# Substitutions in a nanobody against bacterial thioredoxin

Target, bacterial thioredoxin: MGNENSKTTQLSEANFREEVLQNPMPTLVEIGAEWCGGCEIMAPVLERLAVLFTDRVTFRKLDIDANEALAREYGVSELPFLLLFKNGRLVDHVVGVIPANELENRLKKMLEKPEFG

Starting nanobody, numbered sequentially along the chain: QVQLVESGGGLVQAGGSLRLSCAASGYTSSINRMGWFRQAPGKEREGVAAMYLNLGITLYADSVKGRFTISRDKGKNTVYLQMDSLKPEDTATYYCAALVPTRSAPYEYHWGQGTQVTVSS

The two are predicted to dock like this:
Amino acid sequence: MGNENSKTTQLSEANFREEVLQNPMPTLVEIGAEWCGGCEIMAPVLERLAVLFTDRVTFRKLDIDANEALAREYGVSELPFLLLFKNGRLVDHVVGVIPANELENRLKKMLEKPEFG
Amino acid sequence: QVQLVESGGGLVQAGGSLRLSCAASGYTSSINRMGWFRQAPGKEREGVAAMYLNLGITLYADSVKGRFTISRDKGKNTVYLQMDSLKPEDTATYYCAALVPTRSAPYEYHWGQGTQVTVSS
């Protein structure tokens, strides 16, 4: 599989459990769509952060147009929508566009926080 | 098997308003998303506004945010684009589009024939 780069692996209902829920690596899932203006704004931010957090956070994409049921399950209300998973559990989410520094701080906080008791 | 019919285009002065409508017929229960694209002469077709019919999510291009509003008839497969504060830069052919899941690809677009919107200054 030549898709270890986070932005090239497309999630679906078929692989979501294996790629996200059973993944011990912290994972950011971007739920987006084609021609989504906010998604275009976030693309360079997510690309830079994927490099910065190499081997610490896995970055994945979910196309809402192909995965409406999964988007509904996670309460997607606006695009882009970001889900942050740690040890397969949803620990944070972001609705819409977020400043790059604020997203970076959320990722750092996720990585340094001990597991919940 | 999905047919889309646009209406409501025309000529309007800058600052004016128009309301486009798009009625979907045929096998409409499979439509995930309906919306509007536009294409000006010499430019690529671009997304304007879209609505996810089941999720209620709306999308807008930055250039129209705050001026255009997409809506739908409750219980019908008709969407509307209310276009307010129109500018000459909004001049284009406006196409209704429906996004439908397929077996061989996740989805495909179905297009209407387009309606002309011309904004004079």

None of these binders has been made or assayed, so every structure and outcome is a prediction.

## Candidate 1: P106L

For the binder carrying P106L, predicted association is disfavored relative to the starting design, our first parent. In CDR3, P106 rests against target A66, whereas leucine finds no lasting contact. The compact ring probably suits that small methyl group, and may also shape the loop.

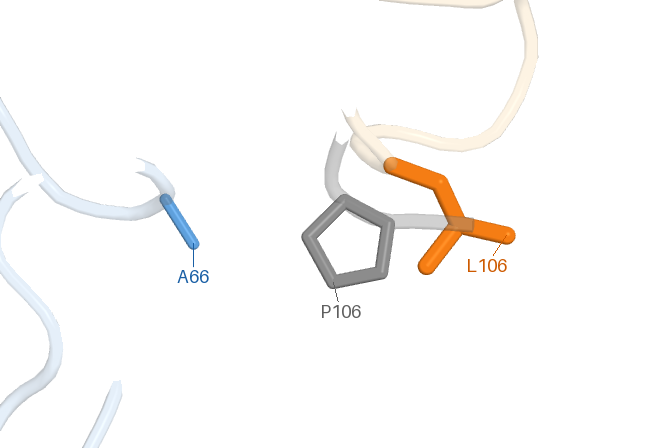
P106L beside target A66, with the old side chain gray, the new one orange and the target blue. Here and below, any dashes link polar atoms that lie close in one sampled model; a bond that most other predictions lack is treated as absent in the text.

## Candidate 2: L99I

Once L99I is in the sequence, affinity is expected to be about unchanged. Leucine at this CDR3 position lies against target D65, which isoleucine only grazes. The looser contact apparently costs little, but the parent keeps L99.

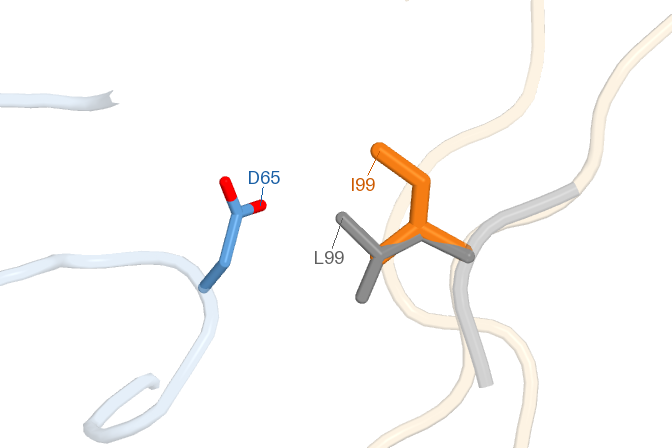
L99I beside target D65.

## Candidate 3: Y52I/P106G/Y109S

The complex bearing Y52I/P106G/Y109S is predicted to be far looser than the parent's. In CDR2, Y52 lies against target I64, D65 and L79 and hydrogen-bonds to D65. In CDR3, P106 meets target A66 and Y109 skims target W35. The candidate cannot be placed reliably. Losing the ring and hydroxyl of Y52 is a plausible cause, though its effect is not isolated.

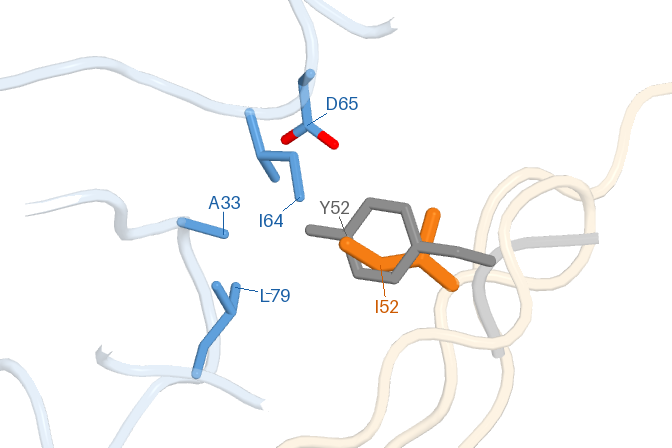
Y52I with target A33, I64, D65 and L79.

## Candidate 4: L55N

With L55N, binding drops sharply, per the model. In CDR2, L55 nestles against target I64, E68 and R72, while the asparagine variant has no dependable pose. A short, polar amide probably cannot cover I64 and the aliphatic stems of the charged residues as leucine does.

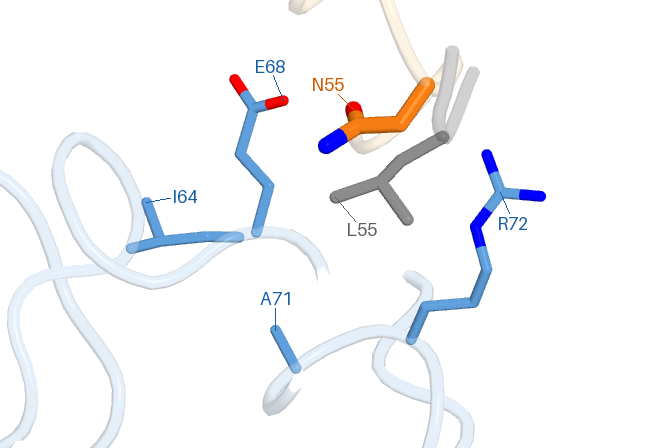
L55N with target I64, E68, A71 and R72.

## Candidate 5: L55R

When introduced into this binder, L55R greatly impairs predicted binding. Leucine's contacts with target I64, E68 and R72 again give way to an uncertain pose. Arginine could in principle pair with E68, but it is long and would bring positive charge near R72. Both substitutions suggest a preference for a compact hydrophobic group.

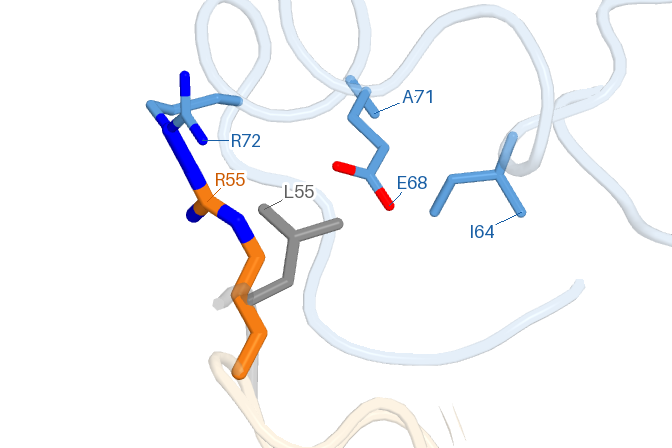
L55R with target I64, E68, A71 and R72.

## Candidate 6: Y107N

For the Y107N binder, modelled association is less favorable than the parent's. In CDR3, Y107 hydrogen-bonds to target D63 and leans on D65. Asparagine hardly reaches either, so it seems too short, despite its ability to donate hydrogen bonds.

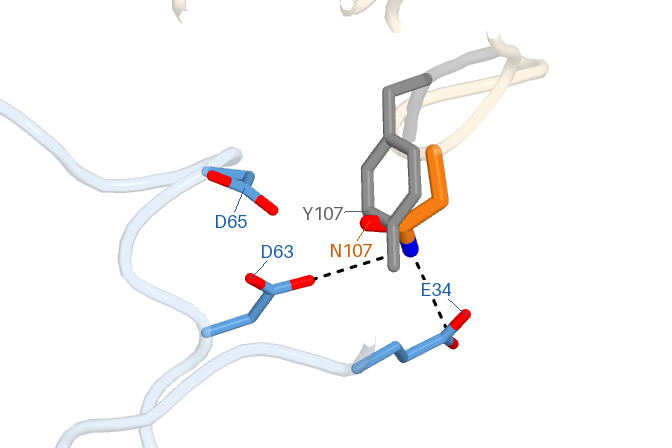
Y107N with target E34, D63 and D65, the parent overlaid on the new pose.

## Candidate 7: N32Y

With N32Y in place, expected affinity is lower. In CDR1, N32 only brushes target D65 and E68. Tyrosine presses against both and against target I64, whose backbone it hydrogen-bonds, and binder L59 gains contact with target C36. These added contacts do not explain the decline.

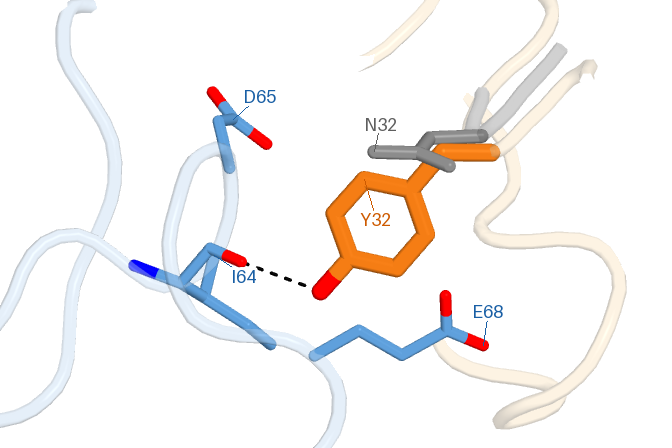
N32Y with target I64, D65 and E68.

## Candidate 8: A105P

The complex bearing A105P is predicted to be tighter, and this candidate becomes the parent. Neither residue at this CDR3 position keeps contact with the target, although binder N32 gains a hydrogen bond to target E68. Proline restricts backbone rotation, so it may help by holding the loop in a suitable shape.

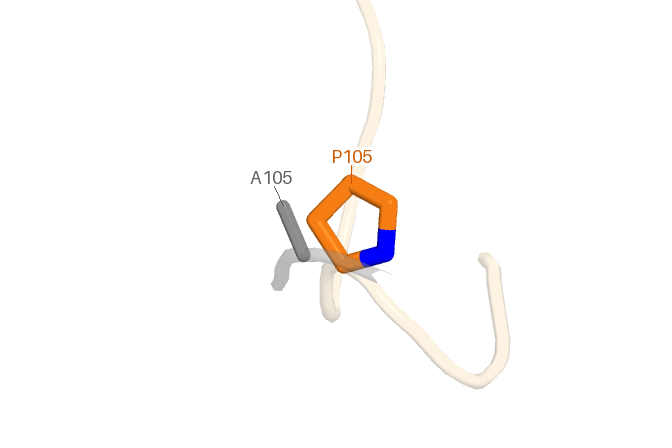
A105P, with no target residue near enough to draw.

## Candidate 9: L59I

With L59I, modelled binding rises, and the substitution is carried forward. In CDR2, L59 touches target W35 and L79. Isoleucine keeps both and adds target C36, while binder Y60 gains a backbone-to-backbone hydrogen bond with target G37. Branching closer to the backbone may let this segment sit more snugly on the hydrophobic patch.

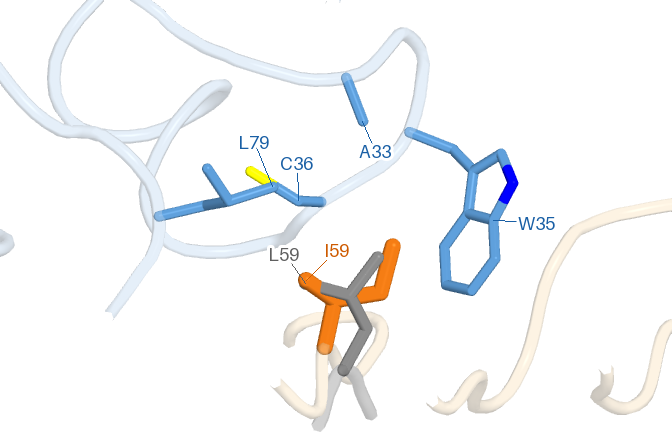
L59I with target A33, W35, C36 and L79.

## Candidate 10: N54D

Introducing N54D is predicted to impair binding. In this parent, N54 of CDR2 just grazes target E68. Aspartate instead grazes target R72, and binder L55 loses contact with target I64. Repulsion from E68 may nudge the loop and disturb the neighboring leucine.

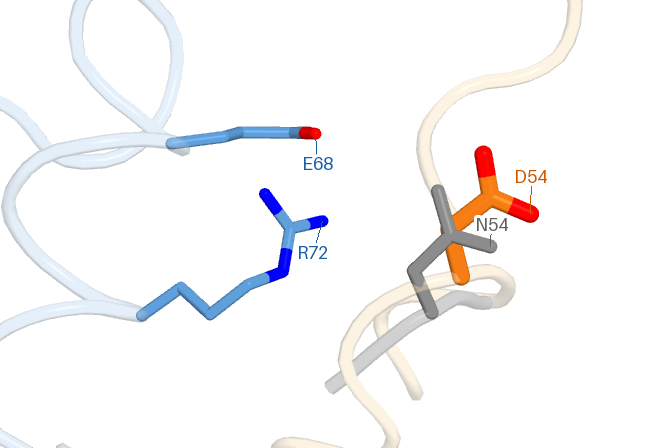
N54D with target E68 and R72.

## Candidate 11: I57V

For the binder carrying I57V, computed association is strongly disfavored. In CDR2, I57 sits on target V76 and S77, whereas the smaller valine meets target I64, V76, E78 and L79. Binder T58 gains backbone hydrogen bonds with target S77 and L79, and binder R33 bonds to the backbone of target E34.

In exchange, binder Y60 loses its bond to target G37, and binder N32 and L99 lose their packing against target E68 and D65, respectively. Removing one carbon may draw this loop inward at the expense of the wider interface.

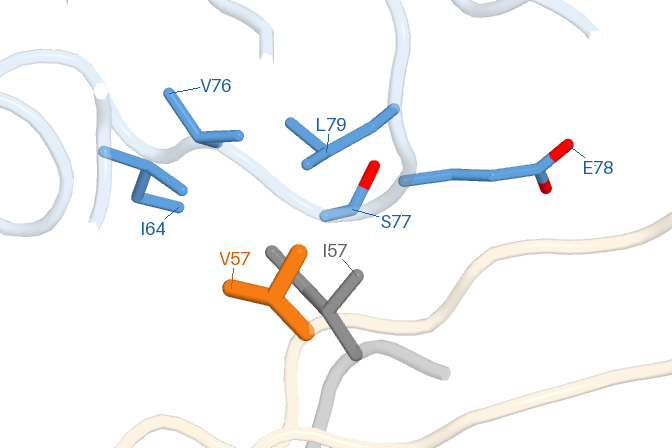
I57V with target I64, V76, S77, E78 and L79.

## Candidate 12: N32Q/R33K/L53I

Once N32Q/R33K/L53I is in the sequence, predicted affinity is higher, giving a new parent. In CDR1, the longer Q32 still lies against target E68 but trades a hydrogen bond to that residue for one to the backbone of target D65. Binder K33 preserves arginine's salt bridge with D65, and position 53 in CDR2 has no lasting contact before or after. The backbone bond may help, but the three effects cannot be separated.

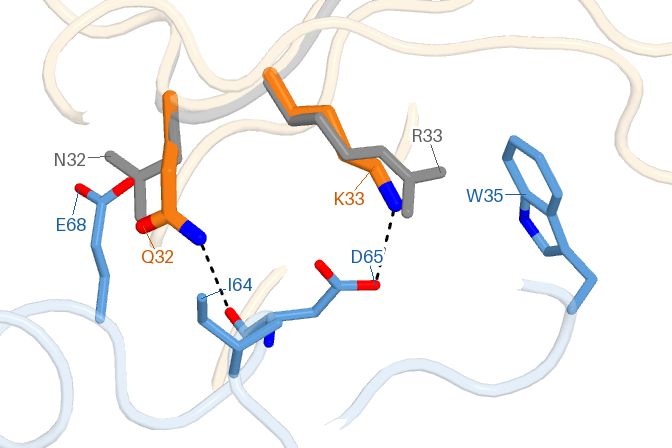
N32Q/R33K with target W35, I64, D65 and E68.

## Candidate 13: L99A

The modelled complex bearing L99A is far looser than the parent's. Leucine rests on target D65, whereas alanine meets target W35 in a shifted pose. Binder Q32, K33 and I57 pick up contacts, but binder Y52, L55 and I57 lose target L79, I64 and S77, respectively. Since isoleucine is tolerated here, bulk may be what keeps the binder seated.

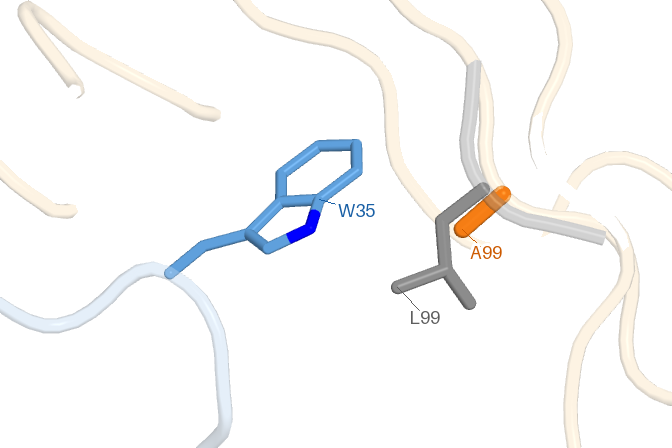
L99A with target W35, the parent overlaid on the new pose.

## Candidate 14: K33R/L55N/Y109E

With K33R/L55N/Y109E, computed binding falls steeply, and no trustworthy pose emerges. In the parent, K33 pairs with target D65, L55 covers target I64, E68 and R72, and Y109 skims target W35 and D65. L55N is the leading suspect, given candidate 4, though a glutamate near D65 could add repulsion.

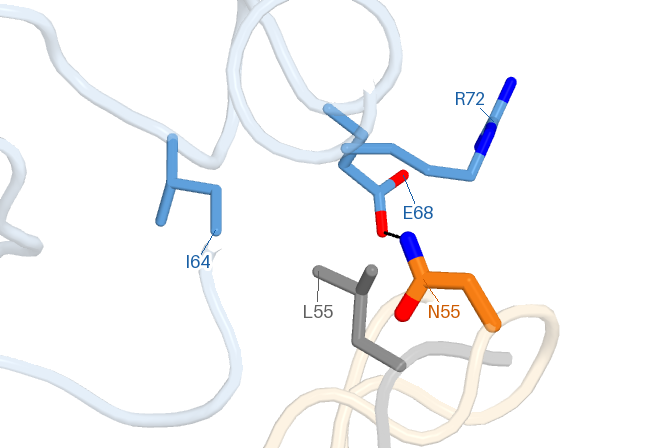
L55N with target I64, E68 and R72.

## Candidate 15: Q32N/I59F/Y107K

Introduced together, Q32N/I59F/Y107K severely impair predicted binding. Binder N32 lacks glutamine's bond to the target D65 backbone, and F59 touches the same residues as isoleucine. Where Y107 rests on target D65 and A66, lysine forms salt bridges with target E34, D63 and D65. Yet binder Y52, Y60 and P106 lose their links to target L79, G37 and A66, respectively. The added charge pairs apparently cannot offset a poorer fit.

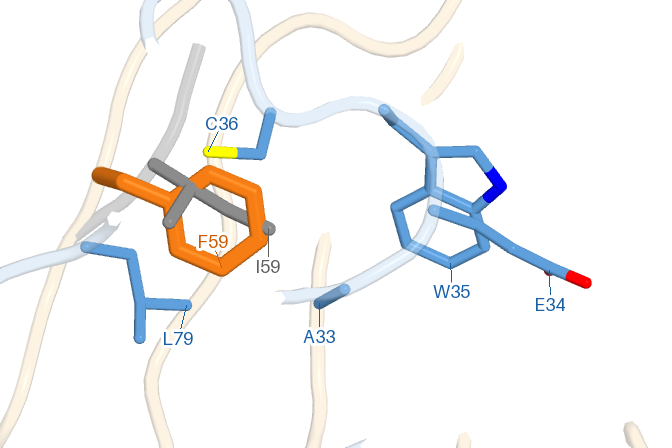
I59F with target A33, E34, W35, C36 and L79.

## Candidate 16: L55N/I57A/P101D

For the L55N/I57A/P101D binder, predicted association is heavily disfavored, and its placement is uncertain. The parent's L55 covers target I64, E68 and R72, and its I57 covers target V76 and S77, while P101 in CDR3 has no stable contact. Stripping hydrophobic surface from CDR2 probably contributes, as the single substitutions at 55 and 57 suggest.

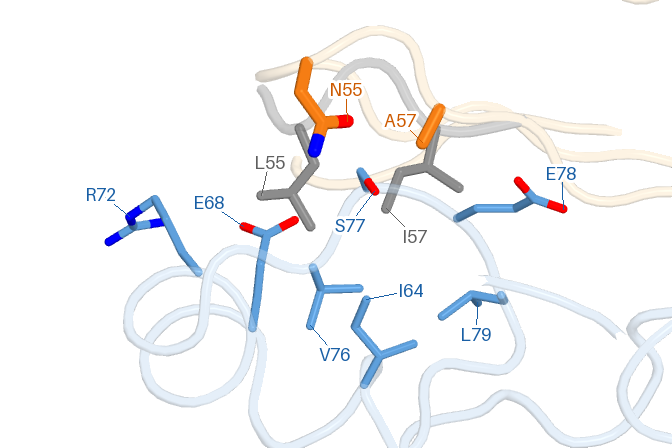
L55N/I57A overlaid on the parent's pose, with target residues including I64, E68, R72, V76 and S77.

## Candidate 17: K33R/A50N/P106M

With K33R/A50N/P106M in place, expected affinity is much lower. Binder R33 keeps the salt bridge to target D65 and adds contact with target W35. In CDR2, N50 touches W35 as alanine does, while M106 in CDR3 gives up target A66.

Binder Y52 gains a hydrogen bond to W35, and binder I59 and K65 reach target E78, but binder Y52, I59 and Y60 lose their links to target L79, C36 and G37, respectively. Crowding around W35 and the loss of proline may both contribute.

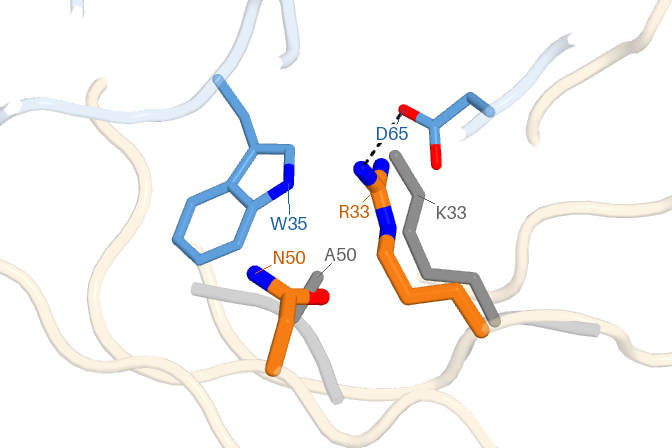
K33R/A50N with target W35 and D65.

## Candidate 18: Y52H/L55H/I57T

The complex bearing Y52H/L55H/I57T is predicted to be much looser, with no reliable pose. The parent's three CDR2 residues together cover target I64, D65, E68, R72, V76, S77 and L79. Histidine and threonine probably offer too little nonpolar surface to replace them, though no single substitution can be blamed.

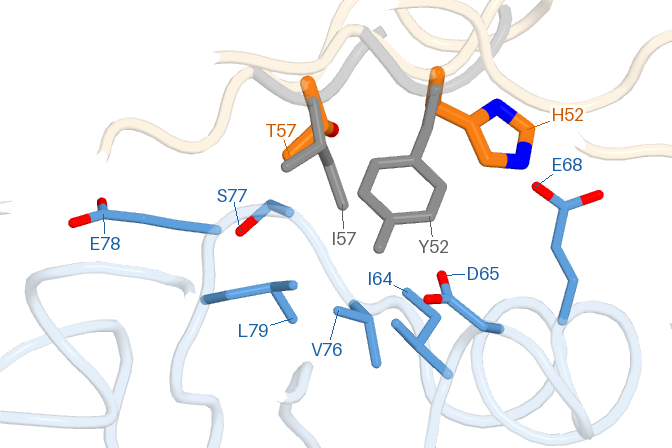
Y52H/I57T overlaid on the parent's pose, with target residues including I64, D65, V76, S77 and L79.

## What the predictions favor

The best design is candidate 12, which carries N32Q/R33K/L53I/L59I/A105P. Its interface is modelled with confidence, and its predicted binding is far better than the starting design's.

Final sequence: QVQLVESGGGLVQAGGSLRLSCAASGYTSSIQKMGWFRQAPGKEREGVAAMYINLGITIYADSVKGRFTISRDKGKNTVYLQMDSLKPEDTATYYCAALVPTRSPPYEYHWGQGTQVTVSS

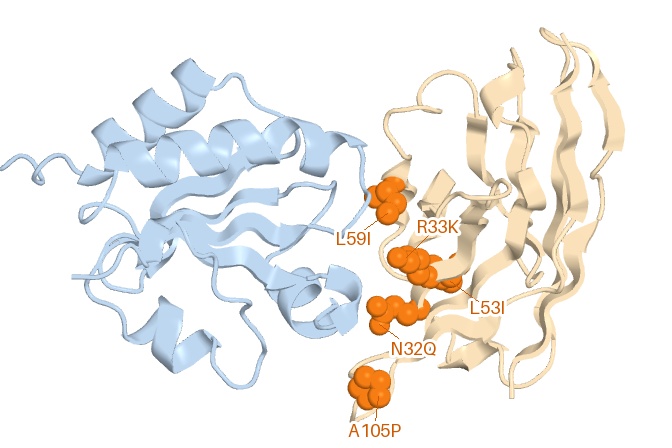
The final complex, with the target pale blue, the binder pale orange and side chains that differ from the start as orange spheres.

The predictions favor a closely fitted, largely hydrophobic CDR2. Binder Y52 supplies a ring over target I64 and L79 and a hydrogen bond to D65. Leucine suits position 55, against target I64, E68 and R72, and isoleucine suits both 57, on target V76 and S77, and 59, on target W35, C36 and L79. Binder F37 and the small A50 also meet W35, though neither is varied alone.

Around target D65, the favored binder has a positive side chain at 33, a bulky aliphatic one at 99 and tyrosine at 107. Glutamine at 32 is supported only in combination. Proline is preferred at 106, against target A66, and at 105, where it presumably acts through loop shape.

The predictions argue against polar or charged residues at binder position 55, smaller ones at 57, 99 or 107, aspartate at 54 and tyrosine at 32. They favor preserving the CDR2 packing and the backbone bond from binder Y60 to target G37 over adding contacts at their expense.